# Tuning an antibody Fv against ABC-three component system middle component 1

The surface this antibody covers on ABC-three component system middle component 1, from Gammaproteobacteria, has two parts: a set of strands offering hydrophobic side chains and exposed backbone, and a largely helical stretch rich in acidic residues. All structures and binding outcomes here come from computation, not experiment.

Target sequence: MIIDLIHQALASHGFSKVKSNDTTGFYVREKDTAIRFAVLHRLDELMKPGDLNAAINQCAPEEFLTDPAFKKNCDLICIHHLDKLAEFKSHEEQIFEIEEDPHFYKKYVLYYSEAEVKLKPSRS

Starting Fv: VH: QVQLQESGPGLVKPSETLSLTCTVSGFSVSDDNSHWVRQAPGKGLEWLGVILASGGTRYNTPFTSRLTISVDTSKNQFSLKLSSVTAADTAVYYCARQRNLVIAHWGQGTLVTVSS VL: EIVLTQSPDFQSVTPKEKVTITCRASQSVSILLHWYQQKPDQSPKLLIKHASTLHSGIPSRFSGSGSGTDFTLTINSLEAEDAATYYCQQNFQYPPTFGQGTKLEIK

The predicted pose of the binder on its target:
Amino acid sequence: MIIDLIHQALASHGFSKVKSNDTTGFYVREKDTAIRFAVLHRLDELMKPGDLNAAINQCAPEEFLTDPAFKKNCDLICIHHLDKLAEFKSHEEQIFEIEEDPHFYKKYVLYYSEAEVKLKPSRS
Amino acid sequence: QVQLQESGPGLVKPSETLSLTCTVSGFSVSDDNSHWVRQAPGKGLEWLGVILASGGTRYNTPFTSRLTISVDTSKNQFSLKLSSVTAADTAVYYCARQRNLVIAHWGQGTLVTVSS
Amino acid sequence: EIVLTQSPDFQSVTPKEKVTITCRASQSVSILLHWYQQKPDQSPKLLIKHASTLHSGIPSRFSGSGSGTDFTLTINSLEAEDAATYYCQQNFQYPPTFGQGTKLEIK
Repeated sequence: MIIDLIHQALASHGFSKVKSNDTTGFYVREKDTAIRFAVLHRLDELMKPGDLNAAINQCAPEEFLTDPAFKKNCDLICIHHLDKLAEFKSHEEQIFEIEEDPHFYKKYVLYYSEAEVKLKPSRS
Repeated sequence: QVQLQESGPGLVKPSETLSLTCTVSGFSVSDDNSHWVRQAPGKGLEWLGVILASGGTRYNTPFTSRLTISVDTSKNQFSLKLSSVTAADTAVYYCARQRNLVIAHWGQGTLVTVSS
Repeated sequence: EIVLTQSPDFQSVTPKEKVTITCRASQSVSILLHWYQQKPDQSPKLLIKHASTLHSGIPSRFSGSGSGTDFTLTINSLEAEDAATYYCQQNFQYPPTFGQGTKLEIK
């Protein structure tokens, strides 16, 4: 599963999973006195940035939400499945709307297709 | 240098309000979460509450009706008020700074005795 | 709320020995478990943060391990200055809680 590969990549870079549910995992890393946070989220349906922020915040650990470092040092990595990579163009505006939202999280949407076996960032 | 220093009366009468101030330097109270923790003589550590950088508060359940934590950003201080005290509130009171999910900096502590 | 139970409550130890202190959480706290040392009449001092990360300035004879519910603080070669009370603390959820403490004395 692609989400398992991203989890393994986070772990290999020193991130520890603190909390998770079926779609979302919350991670923390401390290195050289710096703290970083990551959220790995399976985004089955594209949604408005505000709805995405609310969904992530609803399941986030309260201790993360109340620590000033979390808001400033958290990347939200969303994984979105497409039947074909060419379909990106028909979803492009929704994906960019998510990534360009400045609220709460620095957001990335990674999309993939099992038929083409390639993971792609929305912007290269 | 990060420093925290508790100040306030060392003796408080029963039923009155315990009032302490923590003066900090080396960081701004508005940038970090600021905690109060106490320790009764010969006992373990007890978390009382926190004032968040955002201005919100969280209190330990036994203290929700008696405890107020506040901040004065112009003086770089945060404070504790504990009302209706009894002998059970006799303790060393610590202020502490949280950064990056951990309390790493503690004040020296001040003993407050509740006695007639 | 999450209860942390330390073991042992008290231990009398010989210098140069390896010392192990455990902390068990009543539910998972992931890696959000920290260790503090408190010497008499002093404030607590952070030793280990996030289960296993040695805090700056702490001697390398101290180490931490574990995740979830079971955690261990190890002192690999005890020194006389290590006589103190040790506390674990979690901040996985509010309220943060401390273990009851483990007092180490030197024989």

Numbering runs sequentially along each chain, without an antibody scheme. Each trial mutates the parent sequence, meaning the best design so far.

## The hydrophobic patch and its light-chain neighbours

Trial 1 combines heavy-chain L101W and light-chain I31T. The leucine, in CDR-H3, nestles against target I35, F37, F64 and D67, and its backbone hydrogen-bonds to D67. The isoleucine, in CDR-L1, rests on target S16. The pair is expected to weaken the complex severely. No reliable pose emerges. Tryptophan may be too bulky for this patch, but the two effects cannot be separated.

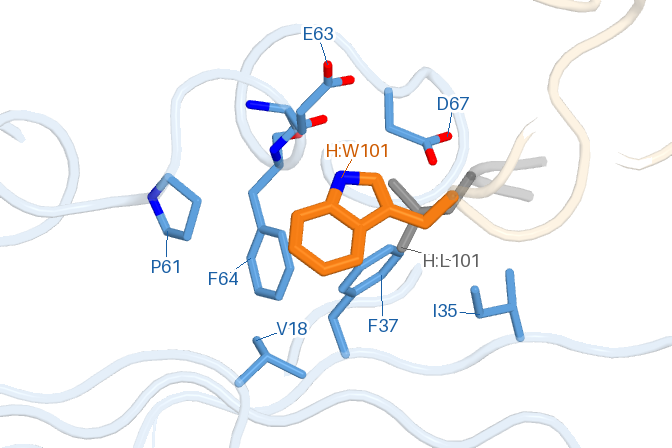
Heavy-chain L101W, with the old side chain gray, the new one orange, and target residues including I35, F37, F64 and D67 blue. Throughout, dashed lines are the polar contacts of just the one model drawn; a bond that most other predictions lack is treated as absent in the text.

Trial 2 pairs light-chain L32N and Y94F. The leucine, in CDR-L1, only grazes target V18 and F64, while the CDR-L3 tyrosine lies against target E62 and E63 and hydrogen-bonds to T66. The result is predicted to be a far looser binder than the parent sequence. It cannot be placed confidently on the target, so there are no contacts to show which mutation is responsible.

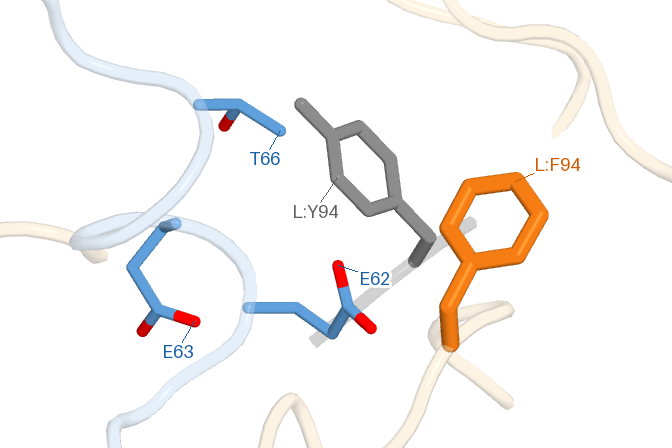
Light-chain Y94F beside target E62, E63 and T66.

## The acidic helix

Trial 3 makes heavy-chain L52Q in CDR-H2, where the leucine leans on target T66. This renders the modelled binder less potent. Glutamine still touches T66, and small contacts appear elsewhere, while light-chain Y94 loses its hydrogen bond to that threonine. A nonpolar side chain may simply be a better neighbour for the threonine's methyl group.

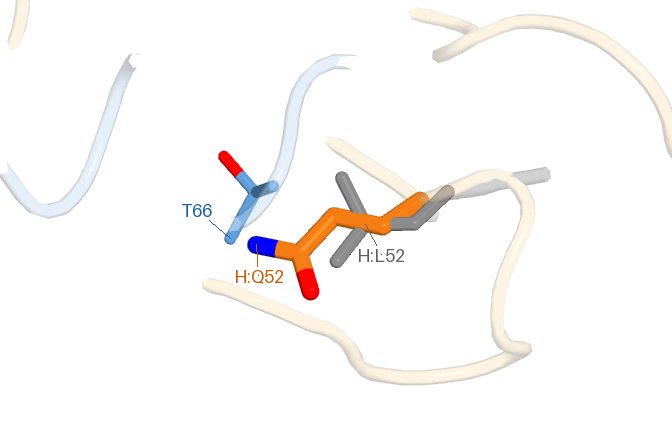
Heavy-chain L52Q next to target T66.

Trial 4 makes light-chain Y94K, replacing the tyrosine that meets target E62, E63 and T66. This variant outperforms the parent sequence in predicted binding, and Y94K is carried forward. The lysine only brushes target E62 in this model, so direct contacts do not explain the gain. Its positive charge plausibly complements the nearby glutamates, and the tyrosine's hydrogen bond appears dispensable.

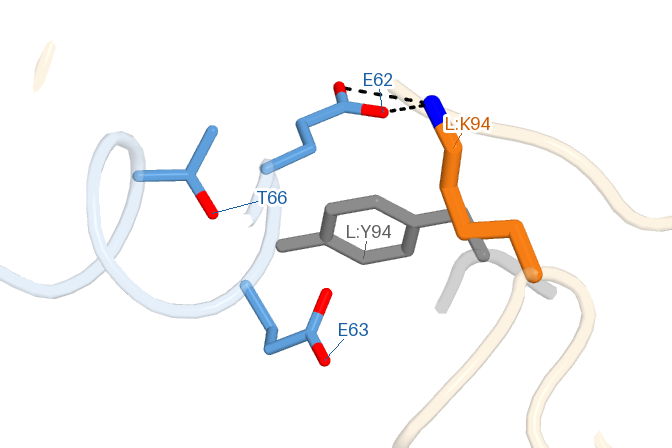
Light-chain Y94K with target E62, E63 and T66.

## CDR-H3 and the strand edge

Trial 5 makes heavy-chain L101K, changing only the leucine seated against target I35, F37, F64 and D67. The mutation sharply reduces predicted binding, and no dependable pose remains. Even with an aspartate nearby, burying a charge among hydrophobic side chains probably costs too much.

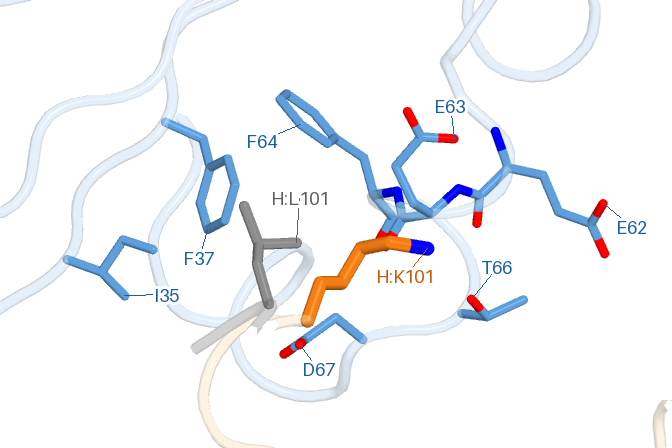
Heavy-chain L101K, laid onto the earlier design's pose, near target I35, F37, F64 and D67.

Trial 6 combines heavy-chain N100F and light-chain L32I. In the parent sequence, the CDR-H3 asparagine touches target I35, and the leucine now meets target V18 and E63. The computed call is strongly unfavorable. Phenylalanine reaches target A34, I35, A69 and N73, while the isoleucine just skims I35. However, heavy-chain L101 loses target I35, light-chain S30 loses its hydrogen bond to the target K17 backbone, and light-chain I31 leaves target S16. The added contacts seem to come at the price of shifting the whole interface.

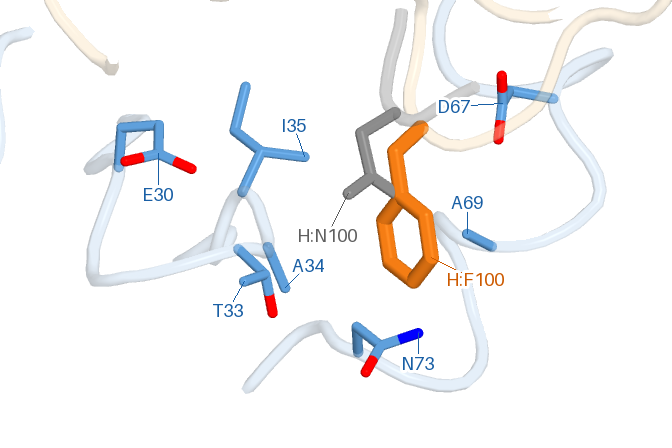
Heavy-chain N100F among target A34, I35, D67, A69 and N73.

Trial 7 makes light-chain S30I in CDR-L1. The serine hydrogen-bonds to the backbone of target K17 and sits against V18. Expect a much weaker complex from this change. Isoleucine keeps the V18 contact but has no hydroxyl, which suggests that the bond to the strand backbone is what matters.

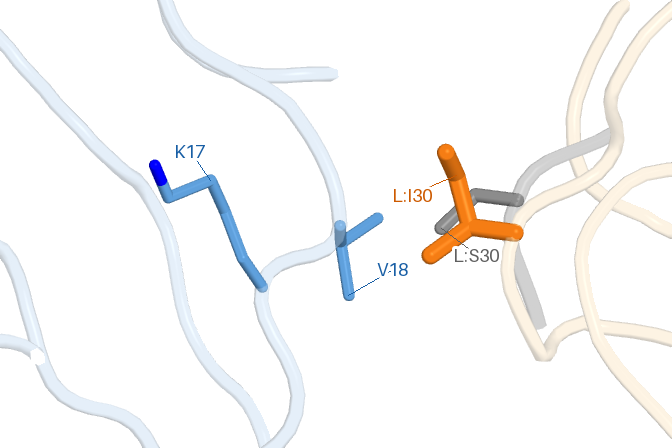
Light-chain S30I beside target K17 and V18.

Trial 8 joins heavy-chain L101F, at the hydrophobic patch, with light-chain F92R, whose original CDR-L3 ring rests on target V18. The resulting Fv is modelled as binding far more loosely than the parent sequence. The new phenylalanine keeps the leucine's partners and adds target E63, and the arginine touches V18 and bonds to its backbone. Yet heavy-chain N100 loses target I35, and light-chain S30 and I31 again lose their holds on target K17 and S16. Either mutation could be displacing these loops.

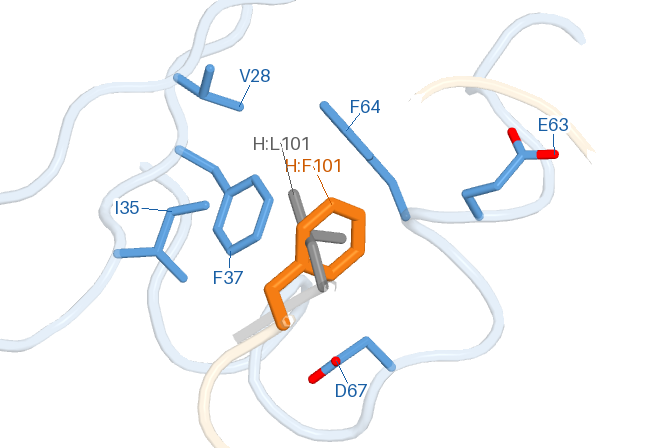
Heavy-chain L101F against target I35, F37, E63, F64 and D67.

## CDR-H1 and the face of the strands

Trial 9 makes heavy-chain N33Y in CDR-H1, where asparagine hydrogen-bonds to the backbone of target T66. It leaves the binder far less potent in the prediction, with no trustworthy pose. A long aromatic side chain probably cannot fit where the short amide makes its bond.

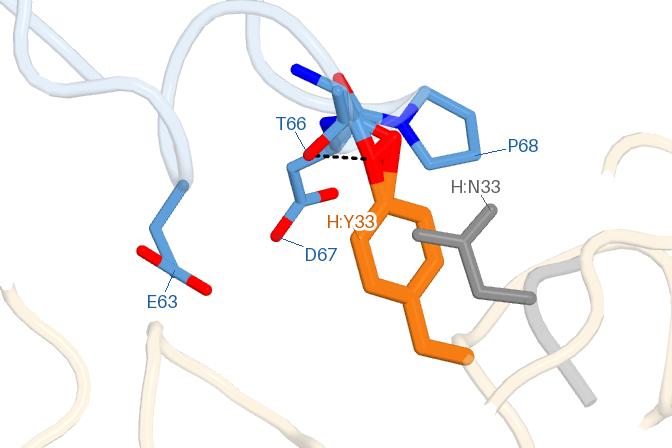
Heavy-chain N33Y near target E63, T66, D67 and P68.

Trial 10 combines heavy-chain D31S and light-chain I31F. The CDR-H1 aspartate hardly reaches target P68, and the isoleucine contacts target S16. This variant falls short of the parent sequence in computed binding. Both replacements keep those contacts, but light-chain S30 loses its bond to target K17. The larger ring may nudge CDR-L1, although D31S could also contribute.

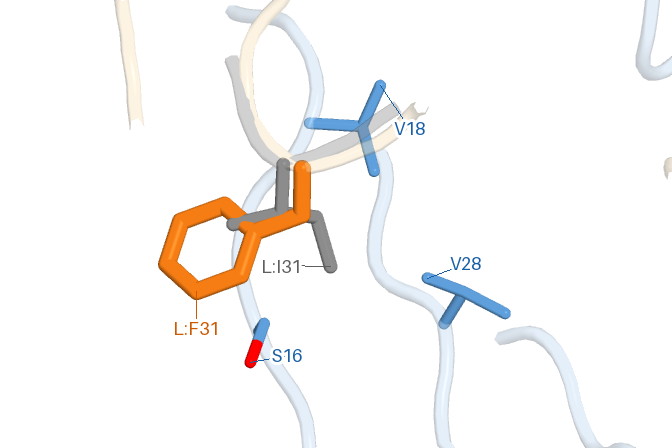
Light-chain I31F with target S16, V18 and V28.

Trial 11 pairs light-chain H50M and Q93H. The CDR-L2 histidine touches and hydrogen-bonds to target E30, while the CDR-L3 glutamine has no lasting target contact. Together they boost predicted binding, and both join Y94K in the parent sequence.

Methionine lies across target V28 and E30, and the new histidine still has no steady partner. Heavy-chain N100 gains a bond to the target T33 backbone, and light-chain F92 reaches target K19. Light-chain I31 moves from target S16 to V18, and light-chain S30 trades the backbone of target K17 for that of V18. Flexible nonpolar packing on the strands is a plausible cause, but neither mutation is tested alone.

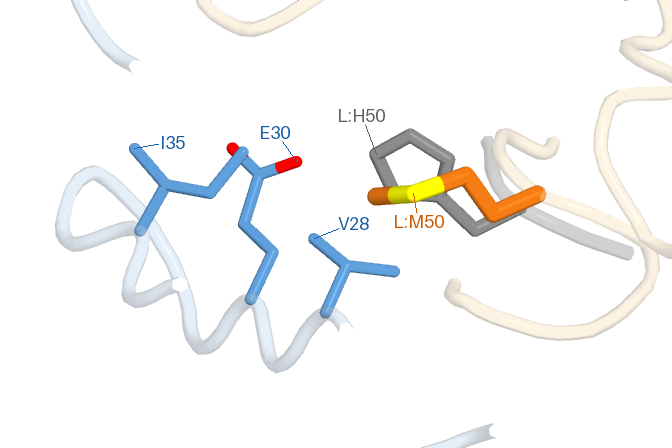
Light-chain H50M beside target V28, E30 and I35.

## The heavy-chain loops and CDR-L1

Trial 12 combines heavy-chain D32V and L101R. The CDR-H1 aspartate grazes target P68, and the leucine contacts target I35, F37, E63, F64 and D67. The predicted effect is highly unfavorable, and no convincing pose is found. As with lysine, a charge in the hydrophobic patch is the likely problem, though D32V may share the blame.

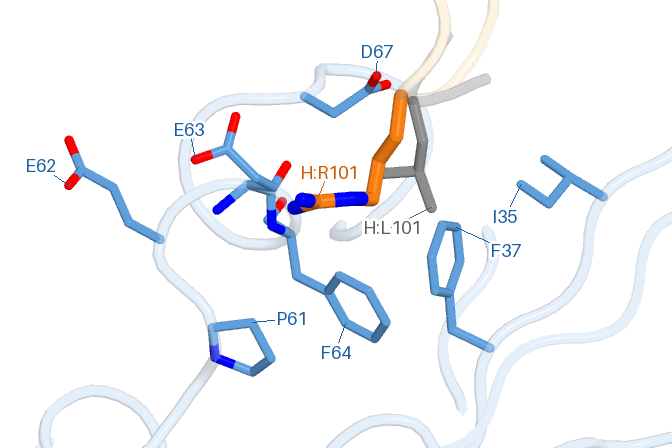
Heavy-chain L101R, laid onto the earlier design's pose, near target I35, F37, F64 and D67.

Trial 13 makes heavy-chain R99L, at a CDR-H3 position without persistent target contact. It is expected to leave the complex about as stable as before, and the parent sequence is kept. Leucine finds no steady partner either, which probably explains the indifference.

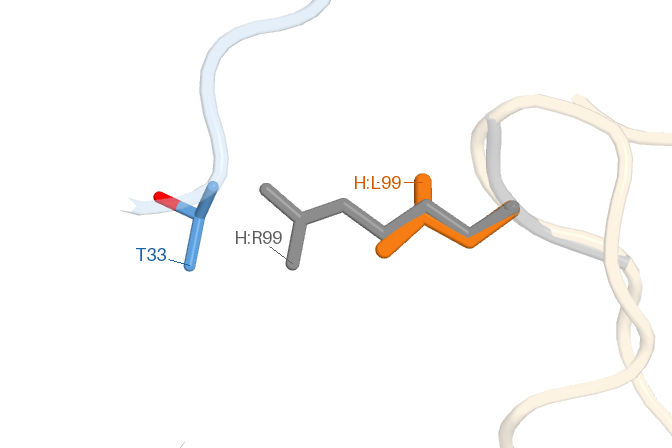
Heavy-chain R99L shown with target T33.

Trial 14 makes light-chain S30M, where the serine now touches target V18 and bonds to its backbone. The variant is predicted to bind more loosely than the parent sequence. Methionine keeps the packing but not the bond, and light-chain F92 loses target K19. As with isoleucine, the missing hydroxyl is the likely cause.

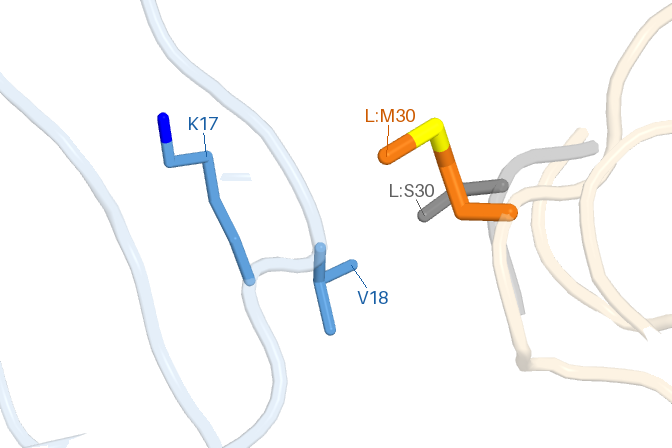
Light-chain S30M next to target K17 and V18.

## The whole interface

The best design carries light-chain H50M, Q93H and Y94K. It is predicted to bind better than the starting Fv, and its interface is confidently modelled.

Final Fv: VH: QVQLQESGPGLVKPSETLSLTCTVSGFSVSDDNSHWVRQAPGKGLEWLGVILASGGTRYNTPFTSRLTISVDTSKNQFSLKLSSVTAADTAVYYCARQRNLVIAHWGQGTLVTVSS VL: EIVLTQSPDFQSVTPKEKVTITCRASQSVSILLHWYQQKPDQSPKLLIKMASTLHSGIPSRFSGSGSGTDFTLTINSLEAEDAATYYCQQNFHKPPTFGQGTKLEIK

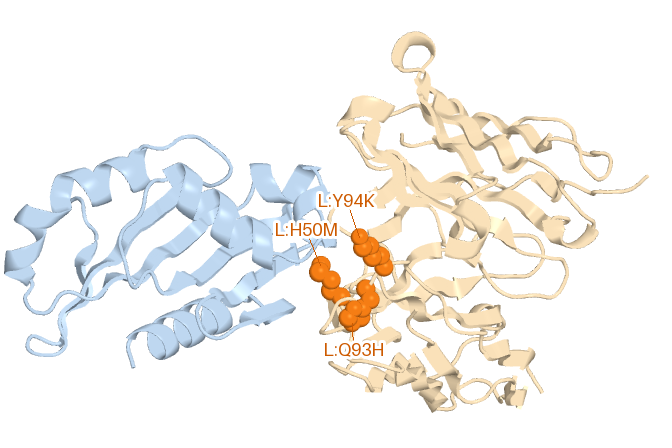
The final complex, with the target pale blue, the binder pale orange, and side chains that differ from the start as orange spheres.

The predictions favor leucine at heavy-chain 101, against target I35, F37 and F64. They also favor small polar side chains that bond to target backbone: heavy-chain N33 to T66, light-chain S30 to K17 or V18 and, less certainly, heavy-chain N100 to T33. Along the acidic helix they prefer nonpolar heavy-chain L52 on target T66 and positive charge near target E62, which forms salt bridges with both light-chain K94 and heavy-chain R58 in the final model. On the strands, light-chain K49 pairs with target E30, and light-chain M50 appears to suit target V28.

On this evidence, avoid charge at heavy-chain 101, and probably aromatic bulk there too, though that is only tried alongside other mutations. Also avoid replacing the backbone-binding residues with large hydrophobic ones, even when doing so adds contacts.